User: The target is a CarD family transcriptional regulator from Lachnospiraceae.

Target sequence: MFQKGDYIVYGSSGVCEVEEIGPMDITGITKGKLYYTLSPFYSNGSRIYTPVDNDKIVMRSILSKEEAMELIEQIPEIEPLWVNDEKKREELYQQRIKTCSAVEWVKIIKTLFLRRKSRLDNGKQLASVDERYLKIAEDSLYGELAIVLGMKKEEVEPFIYDHINELALV

Starting binder: SKEELKKQFLEGLEKIYELKKQGKKKEIKIVLRNIHILIMENTEPEERKIYGKALRKFLKKNFQ

Backbone model:
Amino acid sequence: MFQKGDYIVYGSSGVCEVEEIGPMDITGITKGKLYYTLSPFYSNGSRIYTPVDNDKIVMRSILSKEEAMELIEQIPEIEPLWVNDEKKREELYQQRIKTCSAVEWVKIIKTLFLRRKSRLDNGKQLASVDERYLKIAEDSLYGELAIVLGMKKEEVEPFIYDHINELALV
Amino acid sequence: SKEELKKQFLEGLEKIYELKKQGKKKEIKIVLRNIHILIMENTEPEERKIYGKALRKFLKKNFQ
């Protein structure tokens, strides 16, 4: 059970702060049922109210600093997603994002970055659906890492490249 | 304290230098991670950038 002030990842909303835990003061709600009040950091969103026992949307603590560094060090070895059915790629992206797995978010980012590059090389732009999921995955990954590493979200990507380059030197 | 942080940071760099002489690449990578965690846990964001730059300058000088 999370506590007030905890940072968690909540479904496709990315990193949130737990602002409150308590019963909802709304007619029709079972008295005494506890809800989290979540405040997303980087997604475009209002407060989220969810039961503490919600088993339909993944909730997890943010990574530790050690786990975040381990993830960063693995990024060069993480392969993009293999999209078997182009017509169902949105469903695949949704499914993988909702796992709240940082590795899966990296896979989506790599996949969509390569797709954007391929489209640009052919004088085209990335489809709007792909842009939407790239933004969700980036906000989720870089948003969480920003909180864990204590930096601005826009500083995360340069830090990742710097650390990978450090490892390549040694 | 800031003095203790600087001491531990420099000890980390010295350990990397010694491990380099022994050819222990895997151990160097572990020390690098630990130096970053040390910095993160003991600095504010602006000071963290200073230590990060110092670390990268040390690595480029010694490993090219």

Model: Every structure and binding outcome here is predicted rather than measured.

User: Are the binder edits P45T, R56E, L59N and F63V together neutral for binding?

Model: No, they are predicted to be highly detrimental, so the starting design remains the incumbent. In the binder's helix 3, R56 forms salt bridges with target D162 and E166, L59 rests on E166, F63 covers L169 and V170, and P45 grazes G150. The variant cannot be placed reliably. Charge repulsion and lost hydrophobic surface are plausible causes.

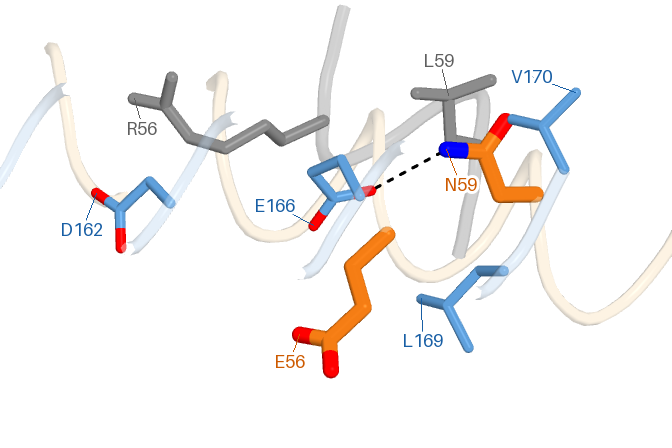
L59N and R56E appear with old side chains in gray, new ones in orange, and target D162, E166, L169 and V170 in blue. Each close-up shows one of several predicted models, with close polar atoms joined by dashes; only those that persist from model to model count as bonds in the text.

User: Does the design with K29D, L32F, I37V and Q64A improve binding?

Model: No, it is a large predicted regression. In the incumbent's helix 2, K29 lies against target L167 and V170, L32 against V170, and I37 against E66, while the terminal Q64 brushes L169. No dependable pose emerges after the edits, so contacts cannot show which is responsible.

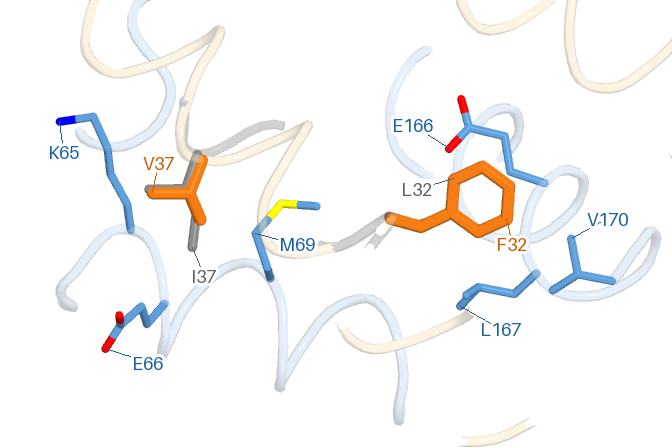
L32F and I37V are overlaid on the earlier pose, near target E66, M69, L167 and V170.

User: What's the binding verdict on Y17K with M40L?

Model: Favorable: predicted binding is stronger, and this becomes the incumbent. In helix 2, L40 keeps methionine's contacts with target K65 and L149 but gives up M69, while binder R56 stops packing against target E166. Position 17, in helix 1, makes no lasting contact either way. The less flexible leucine may suit this spot, but the contacts don't explain the gain.

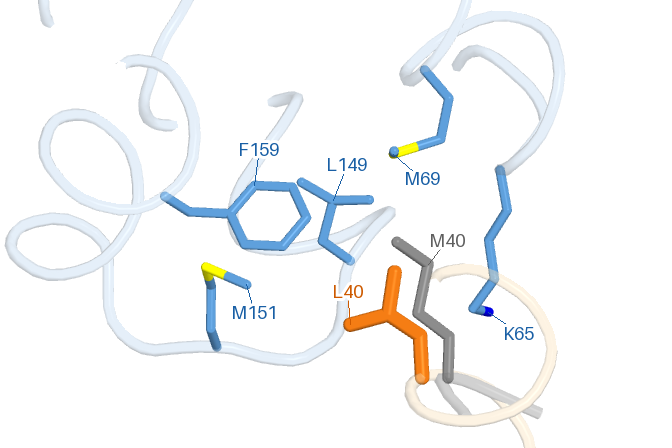
M40L is shown among target K65, M69, L149, M151 and F159.

User: Do K29A, L32Y, I37Y and L40W impair binding?

Model: Yes, modelled binding is severely impaired. The incumbent's K29 meets target L167 and V170, L32 meets H163 and E166, I37 meets E66 and M69, and L40 meets K65 and L149. The variant has no trustworthy placement, perhaps because the added aromatic rings crowd this face of helix 2.

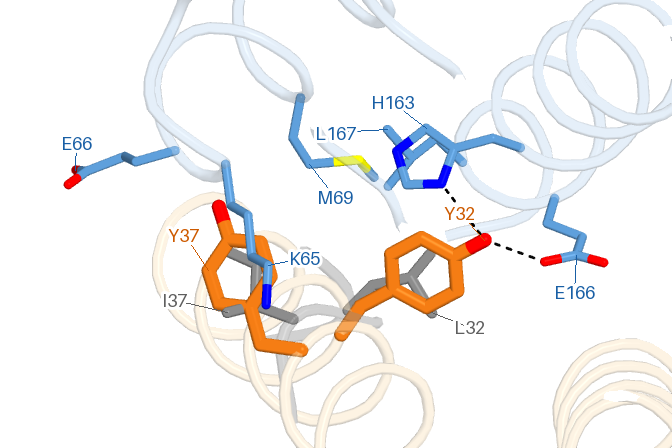
L32Y and I37Y are shown with target E66, M69, H163 and E166.

User: I'm curious whether K29P with F63M holds the target more firmly than the incumbent does.

Model: No, far less firmly in the prediction. The edits replace side chains lying on the target's C-terminal L167, L169 and V170, and the resulting pose is uncertain. Proline lacks a backbone amide hydrogen and could distort helix 2, though its effect isn't separated from that of F63M.

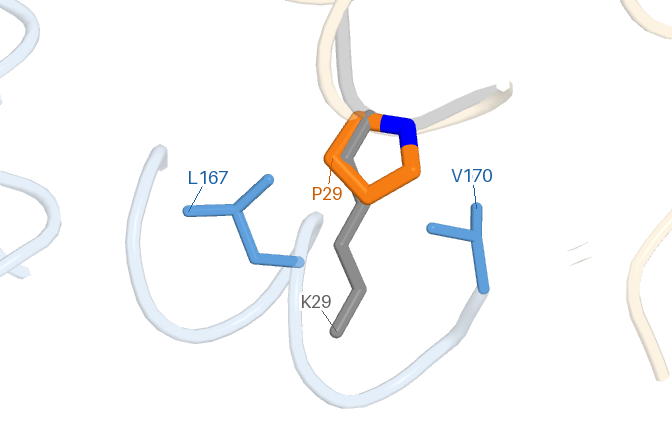
K29P is overlaid on the earlier pose beside target L167 and V170.

User: What's the effect of R48N with F63I on binding?

Model: Neutral, as computed, so the incumbent stays. In helix 3, N48 loses arginine's hydrogen bond to the target's G150 backbone and only skims F159. I63 just reaches target L169 and V170, which phenylalanine covers. New contacts may compensate: binder K25 meets target V170, K49 pairs with E155, and R56 leans on D162, although L32 leaves E166.

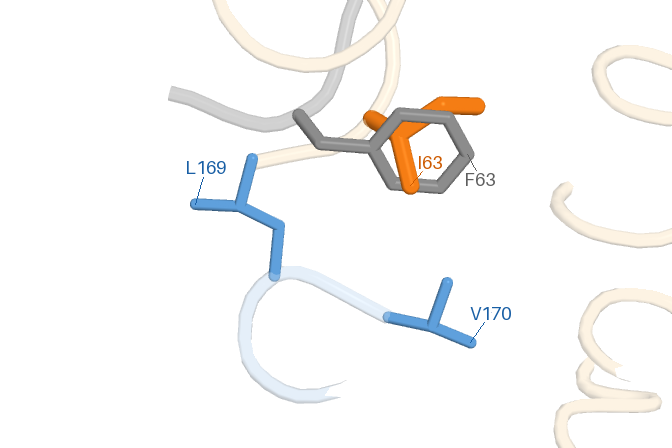
F63I is shown next to target L169 and V170.

User: Is L40K with R48K a neutral change as far as binding goes?

Model: No, it is expected to be very detrimental. The incumbent's L40 sits against target K65 and L149, and its R48 hydrogen bonds to the G150 backbone. The variant finds no convincing pose. One possible reason is that lysine at 40 puts positive charge beside a hydrophobic residue and another lysine.

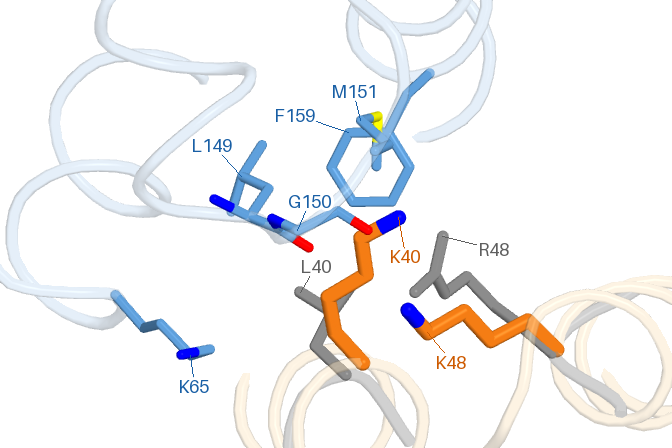
L40K and R48K are overlaid on the earlier pose, with target K65, L149 and G150.

User: Do K29M, L32Y, R33H and L40E add up to an improvement?

Model: No, the prediction is a steep regression. In the incumbent's helix 2, R33 forms salt bridges with target E70 and E73, while K29, L32 and L40 supply packing. The new contacts cannot be assigned reliably. Histidine, shorter and mostly uncharged, probably cannot keep those bridges, and glutamate at 40 would bring charge next to target L149.

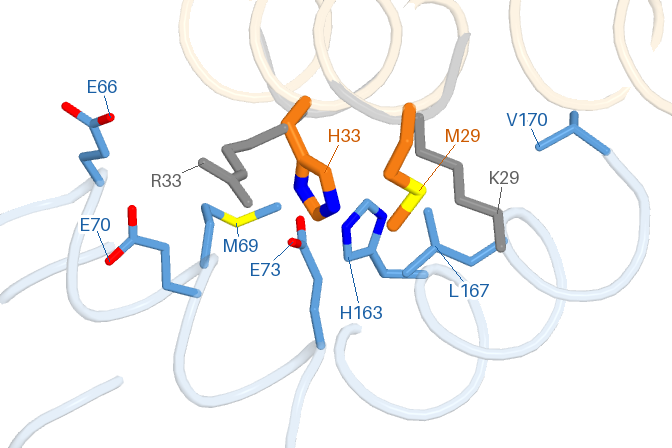
R33H and K29M are overlaid on the earlier pose, with target E70, E73, L167 and V170.

User: What's the verdict on R33N with R48M?

Model: Unfavorable: predicted binding is weaker. N33 hydrogen bonds to target E73 and H163, but loses arginine's salt bridges and its packing against M69 and E70. M48 drops the backbone hydrogen bond and only brushes target L149, G150 and M151. Losing positive charge at the acidic E70 and E73 is a likely cost, though either edit could contribute.

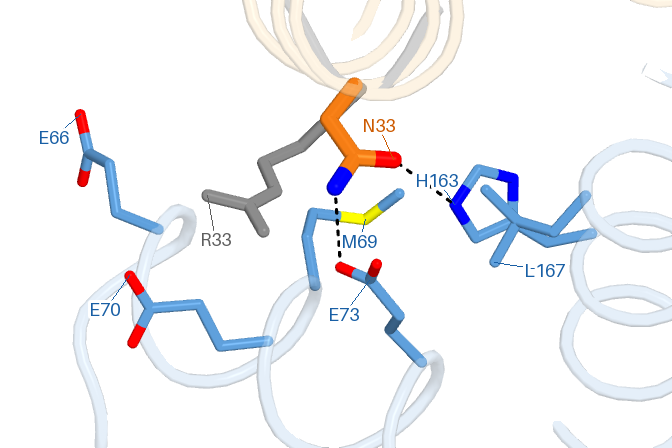
R33N is shown with target M69, E70, E73 and H163.

User: Does H36F with L59F impair binding?

Model: Yes, computed binding suffers greatly. In helix 2, F36 keeps histidine's contacts with target M69 and H163 and adds F159, but cannot hydrogen bond to E166. F59 stays on target E166 and also reaches V170, while binder L32 shifts from E166 to L167. The extra packing may not repay leaving that carboxylate among hydrophobic groups without its histidine partner.

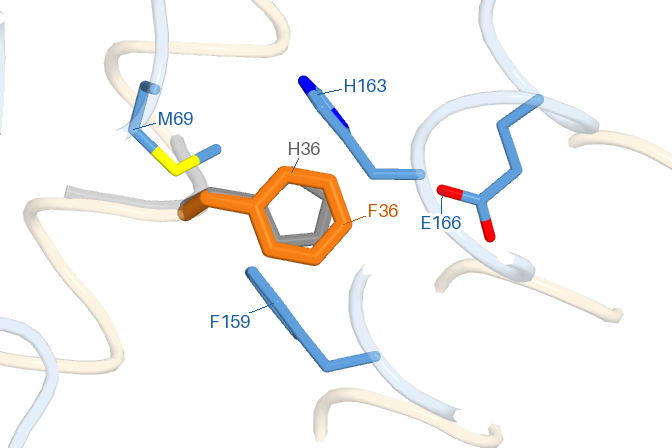
H36F is shown among target M69, F159, H163 and E166.

User: Do L59H and F63P leave the target bound more firmly than the incumbent does?

Model: No, much less firmly, according to the prediction. The incumbent's L59 rests on target E166 and its F63 on L169 and V170, whereas the variant has no well-defined placement. Both edits reduce hydrophobic surface, and proline may also fray the end of helix 3.

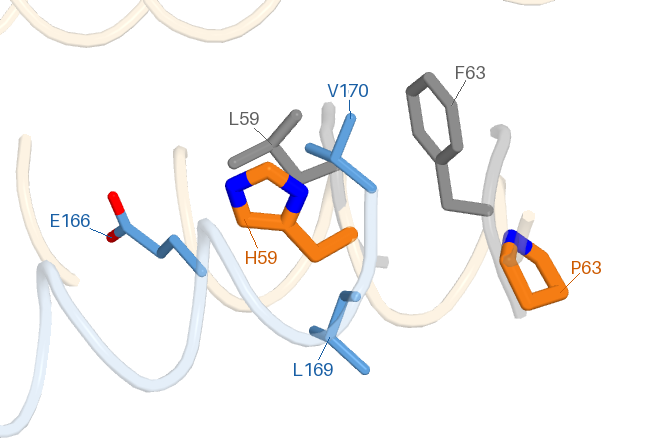
L59H and F63P are shown with target E166, L169 and V170.

User: What's the effect of H36K with K60L?

Model: Positive, as modelled, and both edits join the incumbent. K36 still touches target M69, hydrogen bonds to H163, and replaces histidine's hydrogen bond to E166 with a salt bridge. In helix 3, L60 settles against target L169, which lysine hardly reaches. Binder L32 and L40 also pick up L167 and F159, respectively. Charge pairing and hydrophobic coverage may both help.

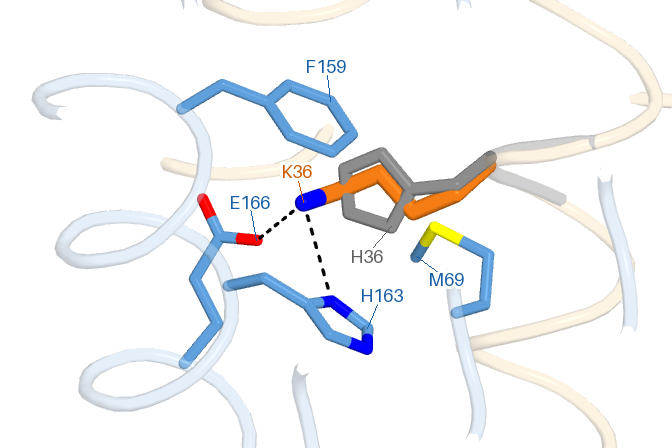
H36K is shown among target M69, F159, H163 and E166.

User: Is the combination of L32I, E41D, G52L and R56K neutral?

Model: No, it is predicted to be beneficial and becomes the incumbent. In helix 3, L52 reaches target F159, where glycine makes no steady contact. In helix 2, D41 adds a salt bridge to its contact with target K65, and I32 keeps L167 but leaves E166. K56 retains the bridge to target D162 but only rests against E166. Elsewhere, binder L40 leaves F159 and R33 loses a bridge to E66. The new contacts plausibly outweigh the losses, but no edit is isolated.

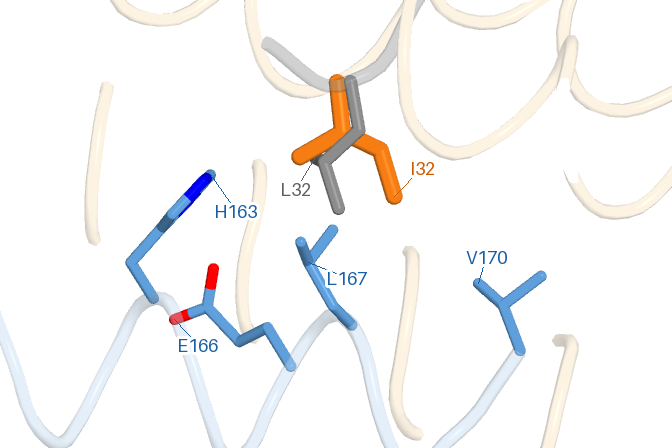
L32I is shown with target H163, E166, L167 and V170.

User: Does R48S with K56R represent an improvement?

Model: No, predicted binding is about the same, so neither edit is kept. S48 gives up arginine's contacts with target G150, M151 and E155. Binder K49 takes over the salt bridge to E155, and R56 bridges to both D162 and E166, which may balance the loss.

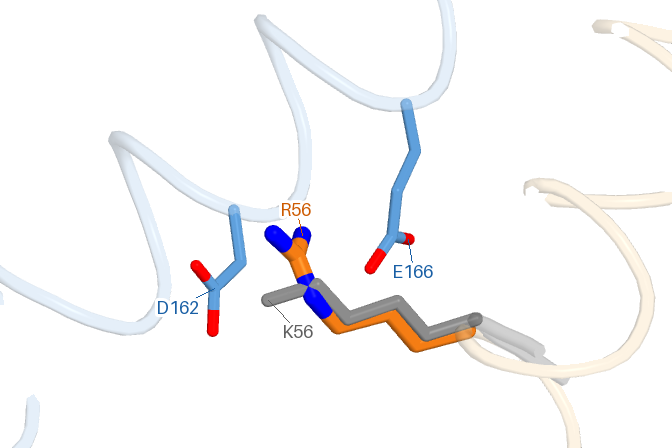
K56R is shown beside target D162 and E166.

User: What's the binding verdict on L40N with K56L?

Model: Unfavorable: computed binding is far weaker. The incumbent's L40 lies against target K65, and its K56 pairs with D162. The variant's pose is unresolved, but making position 40 polar and removing the charge that faces D162 could each hurt.

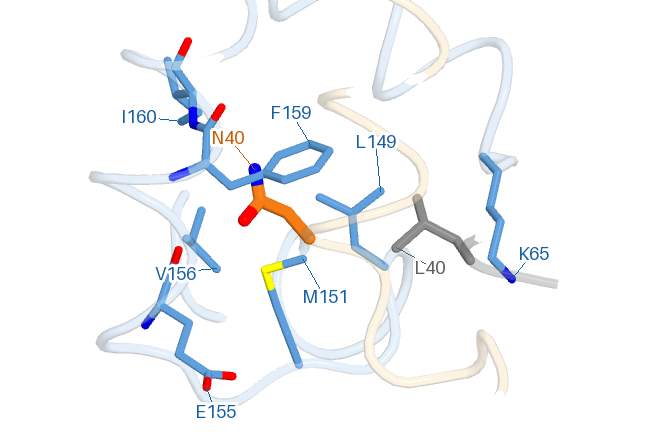
L40N is overlaid on the earlier pose, near target K65, L149, M151 and F159.

User: Does L40K with F63A impair binding?

Model: Yes, it is expected to impair binding badly, and the incumbent stands. No reliable complex emerges. Lysine at 40 may repel target K65, which leucine rests against, and alanine is probably too small to replace F63 on target L169 and V170.

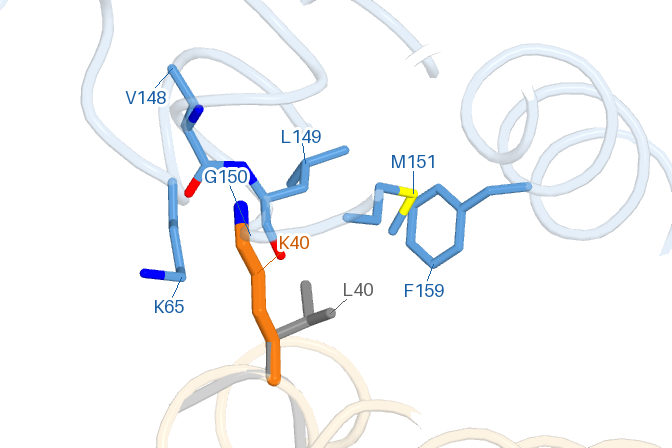
L40K is overlaid on the earlier pose, near target K65, V148, L149 and F159.

User: Which design is best overall?

Model: The incumbent carrying Y17K, L32I, H36K, M40L, E41D, G52L, R56K and K60L. It has a confidently modelled interface and is predicted to bind far better than the start.

Its sequence: SKEELKKQFLEGLEKIKELKKQGKKKEIKIVIRNIKILILDNTEPEERKIYLKALKKFLLKNFQ

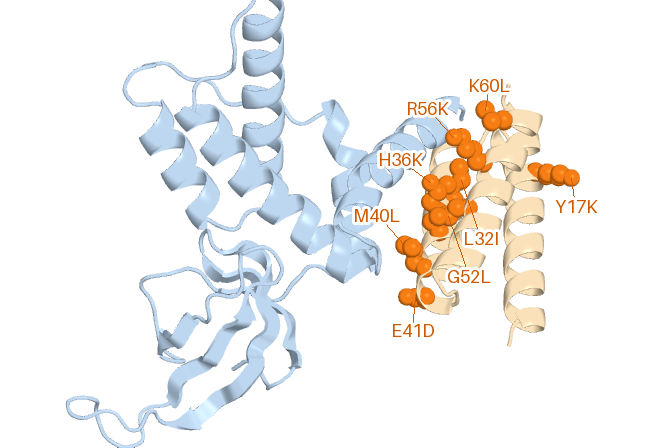
The whole complex shows the target in pale blue and the binder in pale orange, with side chains that differ from the start as orange spheres.

User: What does this target want from a binder?

Model: The predictions favor complementary charges along binder helices 2 and 3: arginine at 33 for target E70 and E73, lysine at 36 for E166, lysine or arginine at 56 for D162, and aspartate at 41 for K65. Binder R48 appears replaceable when K49 pairs with target E155.

They also favor mostly aliphatic packing around those charges: leucine at 40 against target K65, isoleucine at 37 on M69, leucine or isoleucine at 32 on L167, and leucine at 52 on F159. Binder I28, K29, L59, L60 and F63 cover the target's C-terminal stretch, and isoleucine is tolerated at 63 in one design.

The predictions disfavor designs with polar or charged residues at 40, aromatics at 32, 36, 37 or 40, no positive charge at 33 or 56, or proline in the contacting helices. Because every design combines edits, these preferences for individual positions remain inferences.